Nanobody variants against a *Qipengyuania* glycoside hydrolase

Target, glycoside hydrolase from *Qipengyuania* (possibly one domain of it): MGARWALALAAFAVTGCAGGVGRPPPALGAPAFYTRHVSAAGIAILSSDRVSPKALVAARSMAVQMLSARPDLAQWLAANDYRIAIIAQDEALLDLPENRDWKKPTRDDPRLTRCEIKHYDTRIGALTDRAYWDARARGIGGRRMAAAEEDVLGKPGSRYYGETIFVHELAHNVLYAIEAVDQPLYREVEAAYANALETGLWRDEYTVTTIQEYWAEGTQFWFNSNR
Starting nanobody, numbered sequentially along the chain: QVQLQESGGGLVQAGGSLRLSCAASGSISLFNDNGWYRQAPGKEREFVATIGQGGSTKYADSVKGRFTISRDNAKNTVYLQMNSLKPEDTAVYYCAVDARFSGGGPEFSPYWGQGTQVTVSS

In silico complex, binder last:
Amino acid sequence: MGARWALALAAFAVTGCAGGVGRPPPALGAPAFYTRHVSAAGIAILSSDRVSPKALVAARSMAVQMLSARPDLAQWLAANDYRIAIIAQDEALLDLPENRDWKKPTRDDPRLTRCEIKHYDTRIGALTDRAYWDARARGIGGRRMAAAEEDVLGKPGSRYYGETIFVHELAHNVLYAIEAVDQPLYREVEAAYANALETGLWRDEYTVTTIQEYWAEGTQFWFNSNR
Amino acid sequence: QVQLQESGGGLVQAGGSLRLSCAASGSISLFNDNGWYRQAPGKEREFVATIGQGGSTKYADSVKGRFTISRDNAKNTVYLQMNSLKPEDTAVYYCAVDARFSGGGPEFSPYWGQGTQVTVSS
Repeated sequence: MGARWALALAAFAVTGCAGGVGRPPPALGAPAFYTRHVSAAGIAILSSDRVSPKALVAARSMAVQMLSARPDLAQWLAANDYRIAIIAQDEALLDLPENRDWKKPTRDDPRLTRCEIKHYDTRIGALTDRAYWDARARGIGGRRMAAAEEDVLGKPGSRYYGETIFVHELAHNVLYAIEAVDQPLYREVEAAYANALETGLWRDEYTVTTIQEYWAEGTQFWFNSNR
Repeated sequence: QVQLQESGGGLVQAGGSLRLSCAASGSISLFNDNGWYRQAPGKEREFVATIGQGGSTKYADSVKGRFTISRDNAKNTVYLQMNSLKPEDTAVYYCAVDARFSGGGPEFSPYWGQGTQVTVSS
């Protein structure tokens, strides 16, 4: 148990320290863009050095709070290589290496509304790909989740001030984990969603568009109520 | 560059079968919800099928029992097996990776394929 064990213990101490923002572990294989890292129940939270370490600590706190009652869900997310990126207020989702190839729609894109087609040159054509997508969102769910520093820190200048978009995006991933490892609970969520549709118990049209958005909105309201 | 590439479309007789594939290239993951949509000439785009990260599937009523969505995570590929095809299934079929933007569904995803034509003759 010579110097190799001492180095291993030091490595564990560095990675396990409370509030310890560090560099991404080499085994993670994170792109060079990411220079800051914390772990939330085994789930990597990553950023560039433009993001305050306080934002990573706050993000870890929120993720742990959401997952503390269900370590099996956290284990599933970690085992399936789910990662969380925090973007700086002056970064866009397209600045992330995972998203660098996002393109704005072309004039012929079937997703465009009639109004978007009419005003294409000013609303879409005049924008770069980056400006287009940054205007649409500062957060995204999935295996390469992202959320914004200004939202995580609750800054008044946030486009989403007064909301917990980090919680919303992570809630999508929690439901994916439930779907995979807790089918009885997933069926309960489906039943609740079906009842909400039947009784008209929704807050806006977006909340009821899918079970995923229903769940994420409900989780967001729960989290805000239990601060 | 990240692209979604649909393949497997073509001309088929009514009652026949086709298997569509959607392969991702580049840095995106198809482990988010994946969907198939279609658009017939002169009609609005409609939902066909989706498969969730945990494997749950949903289908439009018009295709239930005939179409099966599946995913091969090792190949970053989503499939739509289409059986008992009808002339009404004639459309351009689009695959999408459903990125969960704040407030967005598949229509807000940055990752859509170019489409593949399916034509079902009577």

Structures and binding effects alike are computed from models; none has been tested in the laboratory.

1. R100Q + E107I is the first variant, with the starting design as the incumbent. Binding-wise, it is predicted to be about unchanged. Both positions lie in CDR3, and both substitutions remove a charge: Arg100 becomes a neutral polar residue, Glu107 a greasy one. The model gives neither the old nor the new side chains a reliable place on the target, so no contact can explain the result. The incumbent stays.

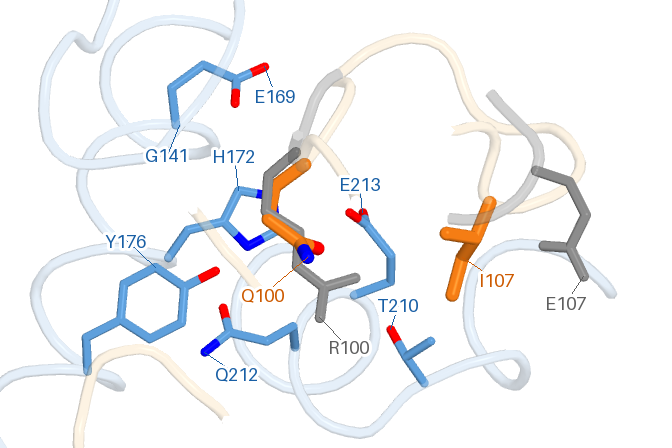
Close-up of R100Q + E107I, with the old side chains in gray, the new ones in orange, and target residues including Gly141, His172, Gln212 and Glu213 in blue. Only one of the repeated predictions is pictured each time, with dashes for its possible hydrogen bonds; the discussion ignores those that don't recur across predictions.

2. The D33S variant is likely to bind the target less avidly than the running best, which is still the starting design. Position 33 is in CDR1. The substitution swaps a negatively charged side chain for a small, neutral one that can still hydrogen-bond. Loss of the charge may matter, but the binder's placement is too uncertain to say what Asp33 touches. The substitution is dropped.

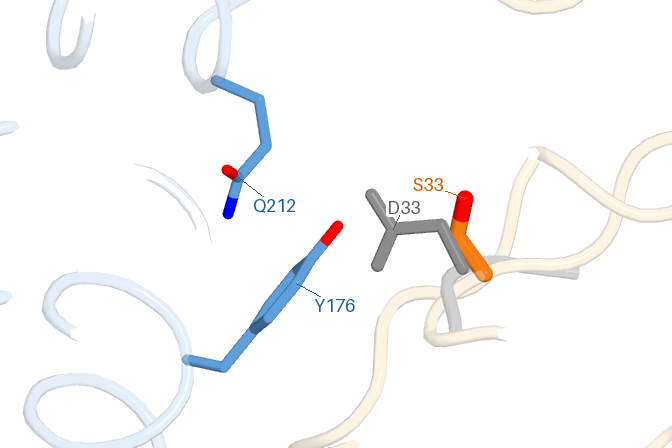
Close-up of D33S, with target residues Tyr176 and Gln212.

3. When F31N + R100I is introduced into the incumbent, predicted binding is left essentially unchanged. Phe31, in CDR1, gives up an aromatic ring for a polar amide, while Arg100, in CDR3, gives up its charge for a branched hydrocarbon. Once more there is no dependable placement before or after, so the contacts cannot show whether the two changes are each neutral or offset one another. The starting design remains the incumbent.

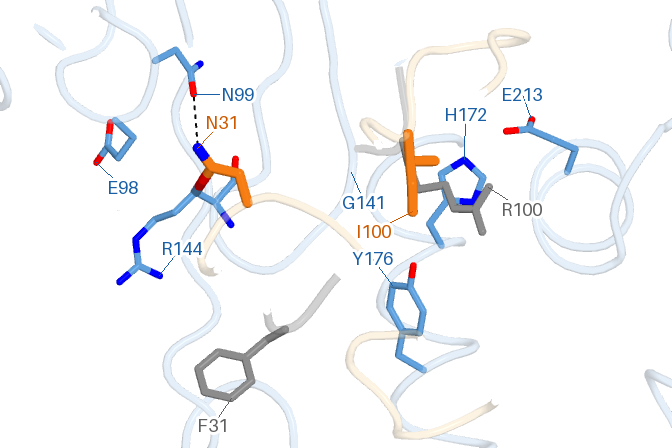
Close-up of F31N + R100I, with target residues including Asn99, Arg144, His172 and Glu213.

4. The short version for G52R + F101L: likely far better binding. The model now places both residues with confidence, which it could not do before. Arg52, in CDR2, forms a salt bridge with the target's Glu179 and also lies against Tyr176 and Gln212. Leu101, in CDR3, sits among the target's Trp102, Trp133, Ala137 and Ile140. A positive charge beside a glutamate and a greasy side chain among mostly nonpolar neighbors are both sensible matches, though the pair does not show how much each contributes. Both substitutions are carried forward.

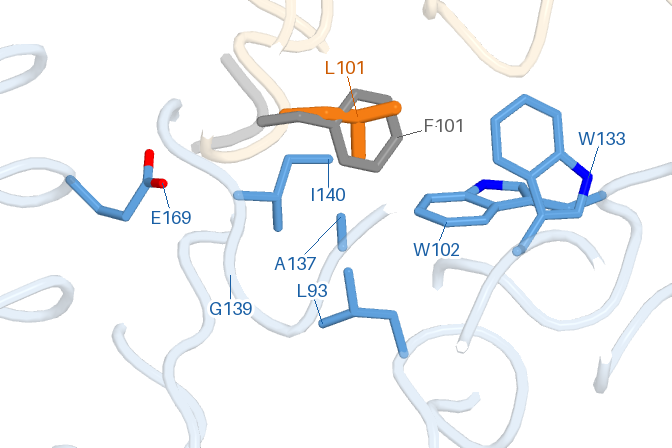
Close-up of F101L, with target residues including Trp102, Trp133, Ala137 and Ile140.

5. It seems that G103R + F108E, when placed in the incumbent, is favorable to predicted binding. Both positions are in CDR3. Gly103 had no lasting contact, whereas Arg103 forms a salt bridge with the target's Glu163. Phe108 only grazed Trp133; Glu108 now rests against Arg136. Each new side chain therefore lies near an opposite charge, a likely reason for the gain, although the two are not separated. Elsewhere, Arg52 reaches Tyr186, Arg100 pairs with Glu213, and Ser102 trades a backbone hydrogen bond to Glu169 for contact with Tyr160. This variant becomes the incumbent.

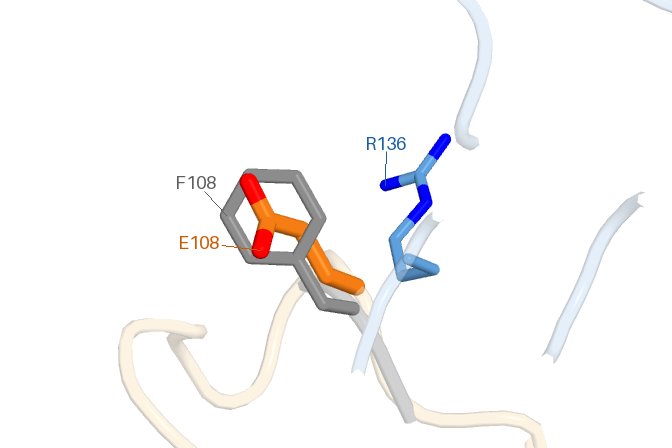
Close-up of F108E, with target residue Arg136.

6. Summary line: S102G + G104Y and predicted binding to the target. Direction: sharply downward. In the incumbent, Ser102 is a busy CDR3 residue. Its backbone and side chain both hydrogen-bond to the backbone of the target's Gly139, its side chain also bonds to Glu169, and it touches Tyr160. Gly102 keeps none of this and has only a backbone hydrogen bond to Tyr206, a bond Gly104 made before. Tyr104 lies against Tyr160 instead. The whole pose shifts, and the binder's Arg45 loses its bond to the backbone of Pro110. Glycine has no side chain to replace serine's hydrogen bonds, which probably contributes. Neither substitution is kept.

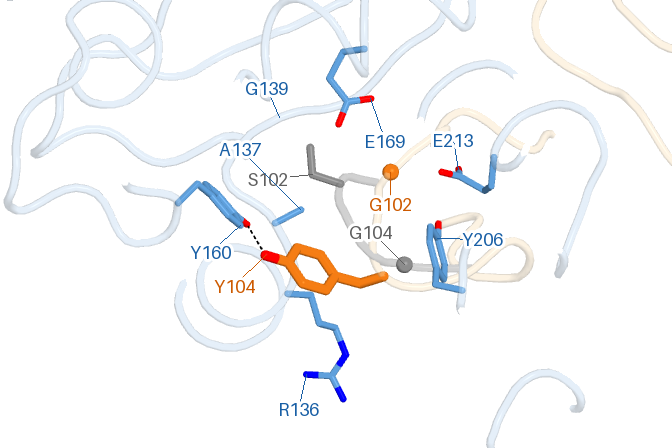
Close-up of S102G + G104Y, with target residues including Gly139, Tyr160, Glu169 and Tyr206.

7. Binding-wise, the Q53I + S109F variant is predicted to be badly impaired. In the incumbent, Gln53 of CDR2 hydrogen-bonds to the target's Tyr82 and lies against Tyr176, while Ser109 of CDR3 makes a backbone hydrogen bond to Arg111. After the substitutions, neither residue has a trustworthy position. Isoleucine's side chain cannot hydrogen-bond to Tyr82 as glutamine's can, which may be part of the cause, but the share due to S109F is unknown. The incumbent stands.

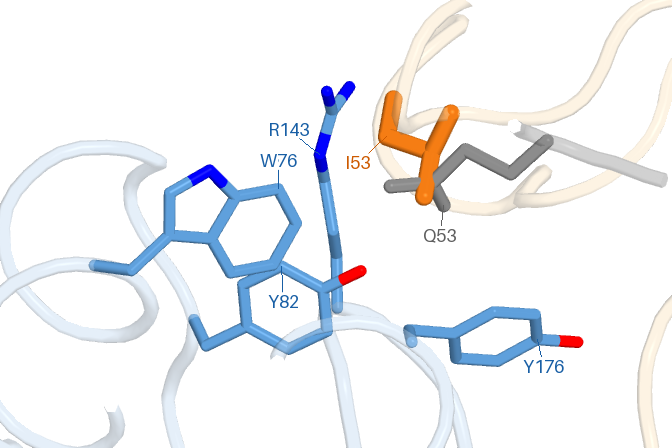
Close-up of Q53I, with target residues Trp76, Tyr82, Arg143 and Tyr176.

8. The N32G + R103L variant is likely to bind the target far less avidly than the running best. Asn32, in CDR1, has only light contacts with the target, and Gly32 keeps some of them. The clearer change is in CDR3: Arg103 loses its salt bridge with Glu163, and Leu103 instead bonds backbone to backbone with Arg136 and lies against Ala137. Arg52 also loses touch with Tyr186, while the binder's Gln1 gains a backbone hydrogen bond to Asp101. An uncharged leucine cannot pair with Glu163, a probable factor, though the two substitutions came together. The incumbent is unchanged.

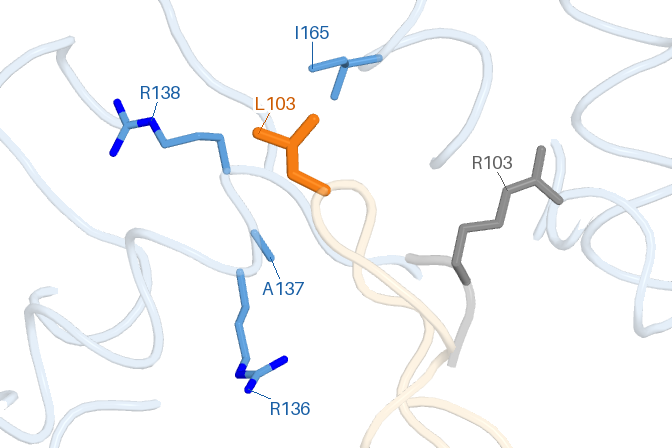
Close-up of R103L, with the old binder laid onto the new pose and target residues Arg136, Ala137, Arg138 and Ile165.

9. When G54L is introduced into the incumbent, predicted binding is weakened. Gly54, in CDR2, just brushes the target's Glu179. Leu54 makes fuller contact with Glu179 and Ala180, yet Ser102, over in CDR3, loses its contact with Tyr160. The local contacts grow while the prediction worsens, so they do not account for the result. Glycine stays at 54.

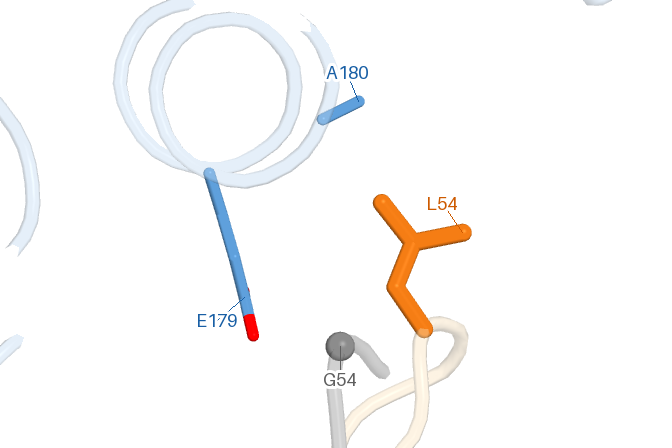
Close-up of G54L, with target residues Glu179 and Ala180.

10. The short version for F31W + L101I: likely worse binding. Phe31, in CDR1, lies against the target's Arg143, but Trp31 holds no lasting contact. In CDR3, Ile101 touches the same four residues as Leu101 did: Trp102, Trp133, Ala137 and Ile140. Ser102 also loses Tyr160. The lost contact at Arg143 may contribute, but a subtler misfit of isoleucine cannot be excluded. Both substitutions are set aside.

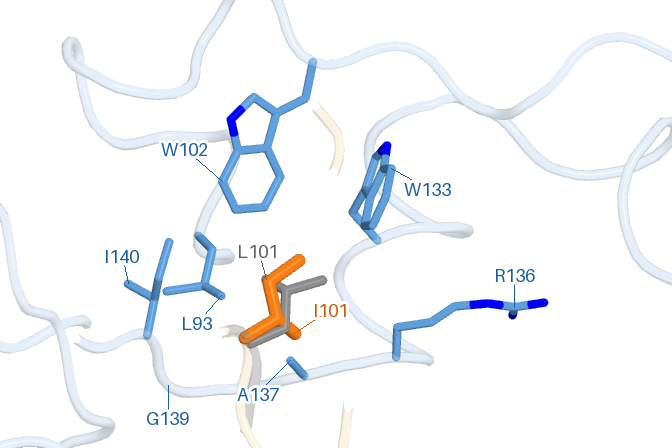
Close-up of L101I, with target residues including Trp102, Trp133, Ala137 and Ile140.

11. It seems that P110V, when placed in the incumbent, is strongly unfavorable to predicted binding. Pro110, near the end of CDR3, rests against two target tryptophans, Trp102 and Trp133. Val110 has no reliable position. Proline's rigid ring probably suits these aromatic neighbors better than valine's smaller, branched side chain. Since this is a single substitution, the loss traces to position 110. Proline stays.

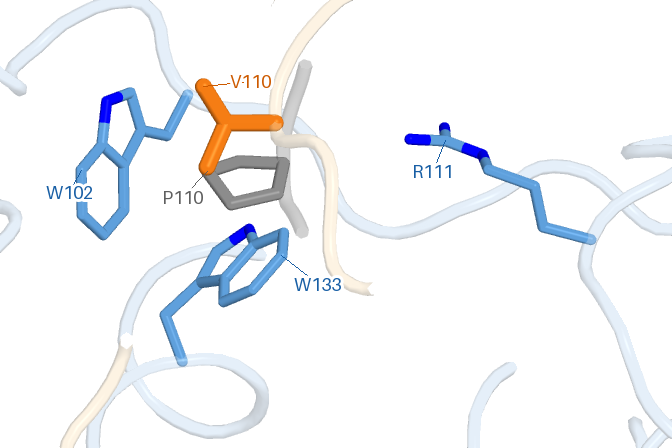
Close-up of P110V, with target residues Trp102, Arg111 and Trp133.

12. Summary line: R103G and predicted binding to the target. Direction: downward. This CDR3 substitution, made alone, removes the salt bridge between Arg103 and the target's Glu163, leaving Gly103 with a glancing contact at Tyr206. The neighboring Ser102 also loses its contact with Tyr160 and its hydrogen bond to Glu169. Glycine offers no charge to answer Glu163, the likeliest reason for the drop. Arg103 is retained.

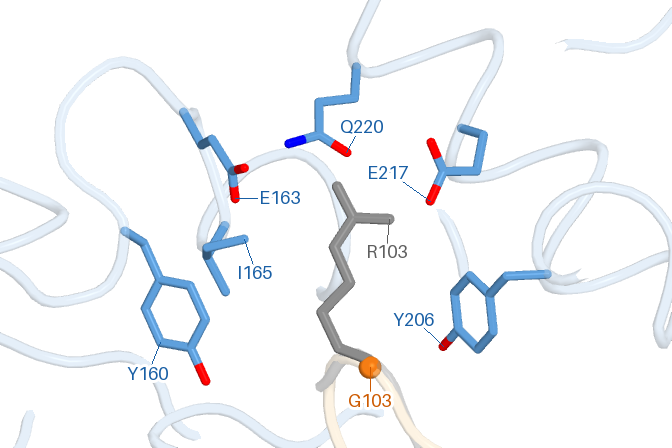
Close-up of R103G, with target residues including Tyr160, Glu163, Tyr206 and Glu217.

13. Binding-wise, the R100Y + L101F variant is predicted to be impaired. Both positions are in CDR3. Tyr100 keeps the backbone pairing with the target's Gly141 and the contacts with His172 and Gln212, but loses the salt bridge to Glu213. Phe101 keeps its predecessor's four neighbors and adds Leu93. Ser102 gains a backbone hydrogen bond to Glu169, while Arg45 loses its bond to the backbone of Pro110. Phenylalanine's greater bulk may fit less comfortably at 101, but the pair leaves this open. The incumbent remains.

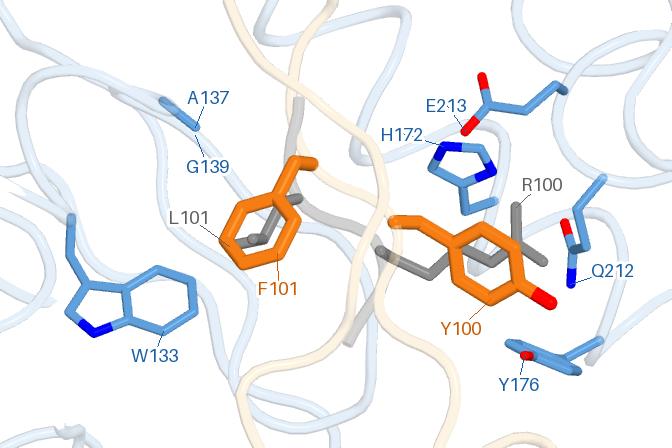
Close-up of R100Y + L101F, with target residues including Trp133, His172, Gln212 and Glu213.

14. The S27A + L101F variant is likely to bind the target far less avidly than the running best. Position 27, in CDR1, has no lasting contact with either residue, so suspicion falls on 101 without being proved. There, Phe101 keeps Trp102, Trp133 and Ile140 but loses Ala137. Farther off, Arg52 loses Tyr186, and Arg100 loses both His172 and its salt bridge with Glu213. The larger aromatic ring may disturb the fit around it. Neither substitution is adopted.

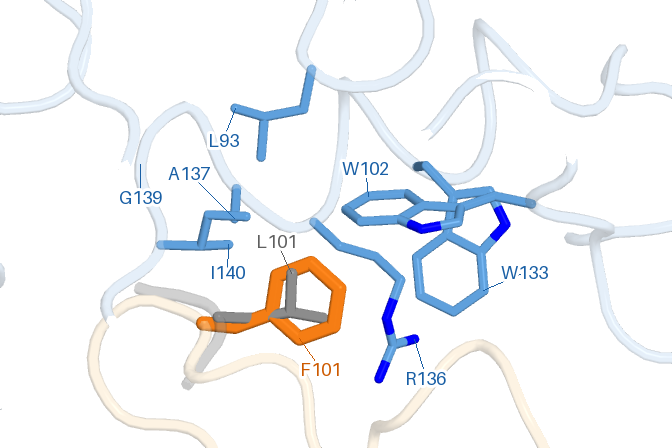
Close-up of L101F, with target residues including Trp102, Trp133, Ala137 and Ile140.

15. When L101F + S102N is introduced into the incumbent, predicted binding is greatly weakened. Phe101 leaves the tryptophans and makes only slight contact with Gly139, Ile140, Glu169, His172 and Glu213. Asn102 loses all of Ser102's hydrogen bonds to Gly139 and Glu169 and lies against Ala137. Arg100 loses its salt bridge with Glu213. Both new side chains are larger than the old, so crowding is a reasonable guess, with no way to divide the blame. The incumbent holds.

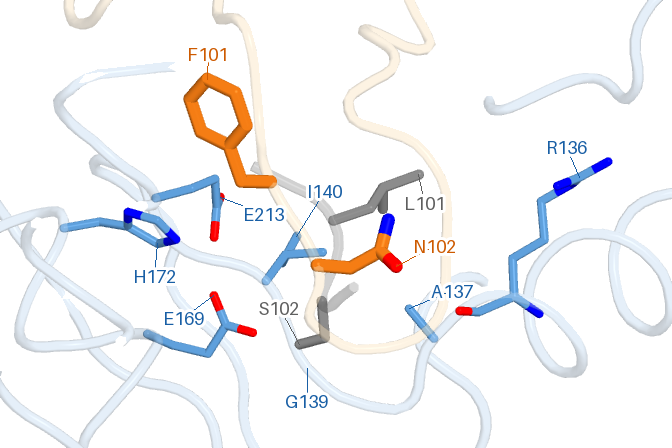
Close-up of L101F + S102N, with target residues including Ala137, Gly139, Glu169 and His172.

16. The short version for R100L: likely better binding. Leu100 keeps the CDR3 backbone pairing with the target's Gly141 and the contacts with Gly141, His172 and Gln212, but gives up Arg100's salt bridge with Glu213. Asp33, in CDR1, gains a backbone hydrogen bond to Tyr176. The lost salt bridge was perhaps worth little overall, though the contacts do not fully explain the gain. R100L is carried forward in a new incumbent.

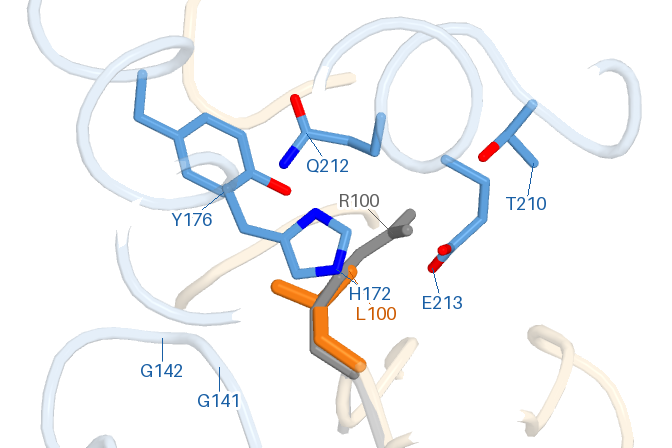
Close-up of R100L, with target residues including Gly141, His172, Gln212 and Glu213.

17. It seems that G54I, when placed in the incumbent, is inconsequential for predicted binding. Gly54, in CDR2, only grazes Glu179, whereas Ile54 lies against the target's Trp76, Glu179 and Ala180. Glu107 also gains a backbone hydrogen bond to Arg111. These added contacts bring no predicted benefit, and nothing in them shows why. Glycine is kept.

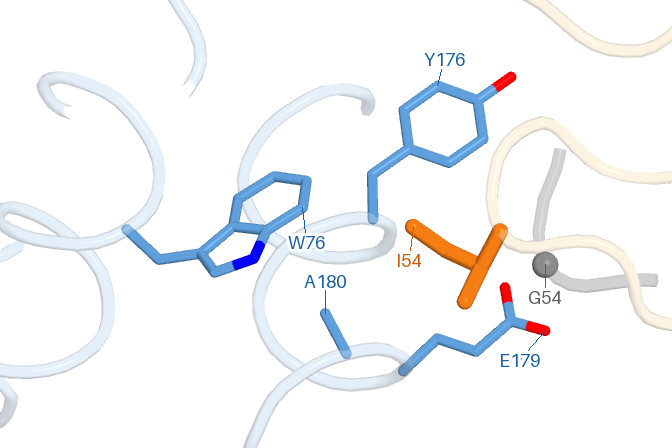
Close-up of G54I, with target residues Trp76, Tyr176, Glu179 and Ala180.

The overall best is therefore the variant from paragraph 16, which carries G52R, R100L, F101L, G103R and F108E and is predicted to bind far better than the starting design: QVQLQESGGGLVQAGGSLRLSCAASGSISLFNDNGWYRQAPGKEREFVATIRQGGSTKYADSVKGRFTISRDNAKNTVYLQMNSLKPEDTAVYYCAVDALLSRGGPEESPYWGQGTQVTVSS

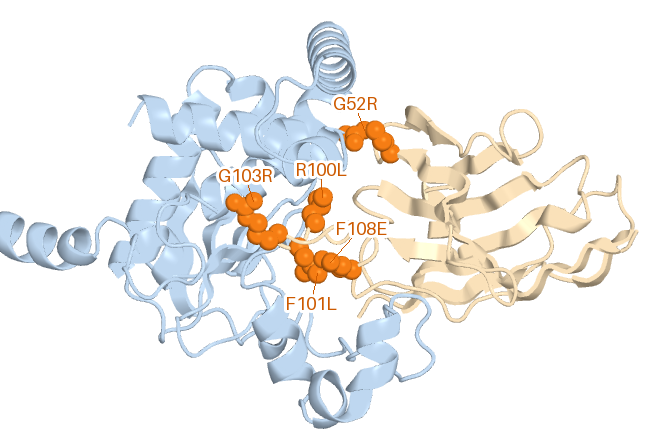
The whole final complex, with the target in pale blue, the binder in pale orange, and the side chains that differ from the start as orange spheres.

What this target wants, as far as the predictions favor anything, is a CDR3 that combines greasy, small polar and positively charged residues. Position 101 favors leucine among Trp102, Trp133, Ala137 and Ile140; phenylalanine and isoleucine fare worse there, though always alongside another substitution. Pro110 covers the same two tryptophans, and valine alone is a poor replacement. At 102, a small serine able to hydrogen-bond with Gly139 and Glu169 looks best, with glycine and asparagine tested only in pairs. Position 103 favors arginine, which faces Glu163 and, in the final model, Glu217; glycine alone weakens the prediction. At 100, leucine is preferred to arginine despite the lost salt bridge.

In CDR2, Arg52 suits Glu179 and Gln53 suits Tyr82, though neither is isolated. Bulk at 54 is best avoided: leucine hurts and isoleucine adds nothing. In CDR1, Asp33 is worth keeping, since serine lowers the prediction in the starting design and the aspartate hydrogen-bonds to Tyr176 in the final model. Glu108 arrived with Arg103 and has no listed contact in the final model, so its value remains uncertain.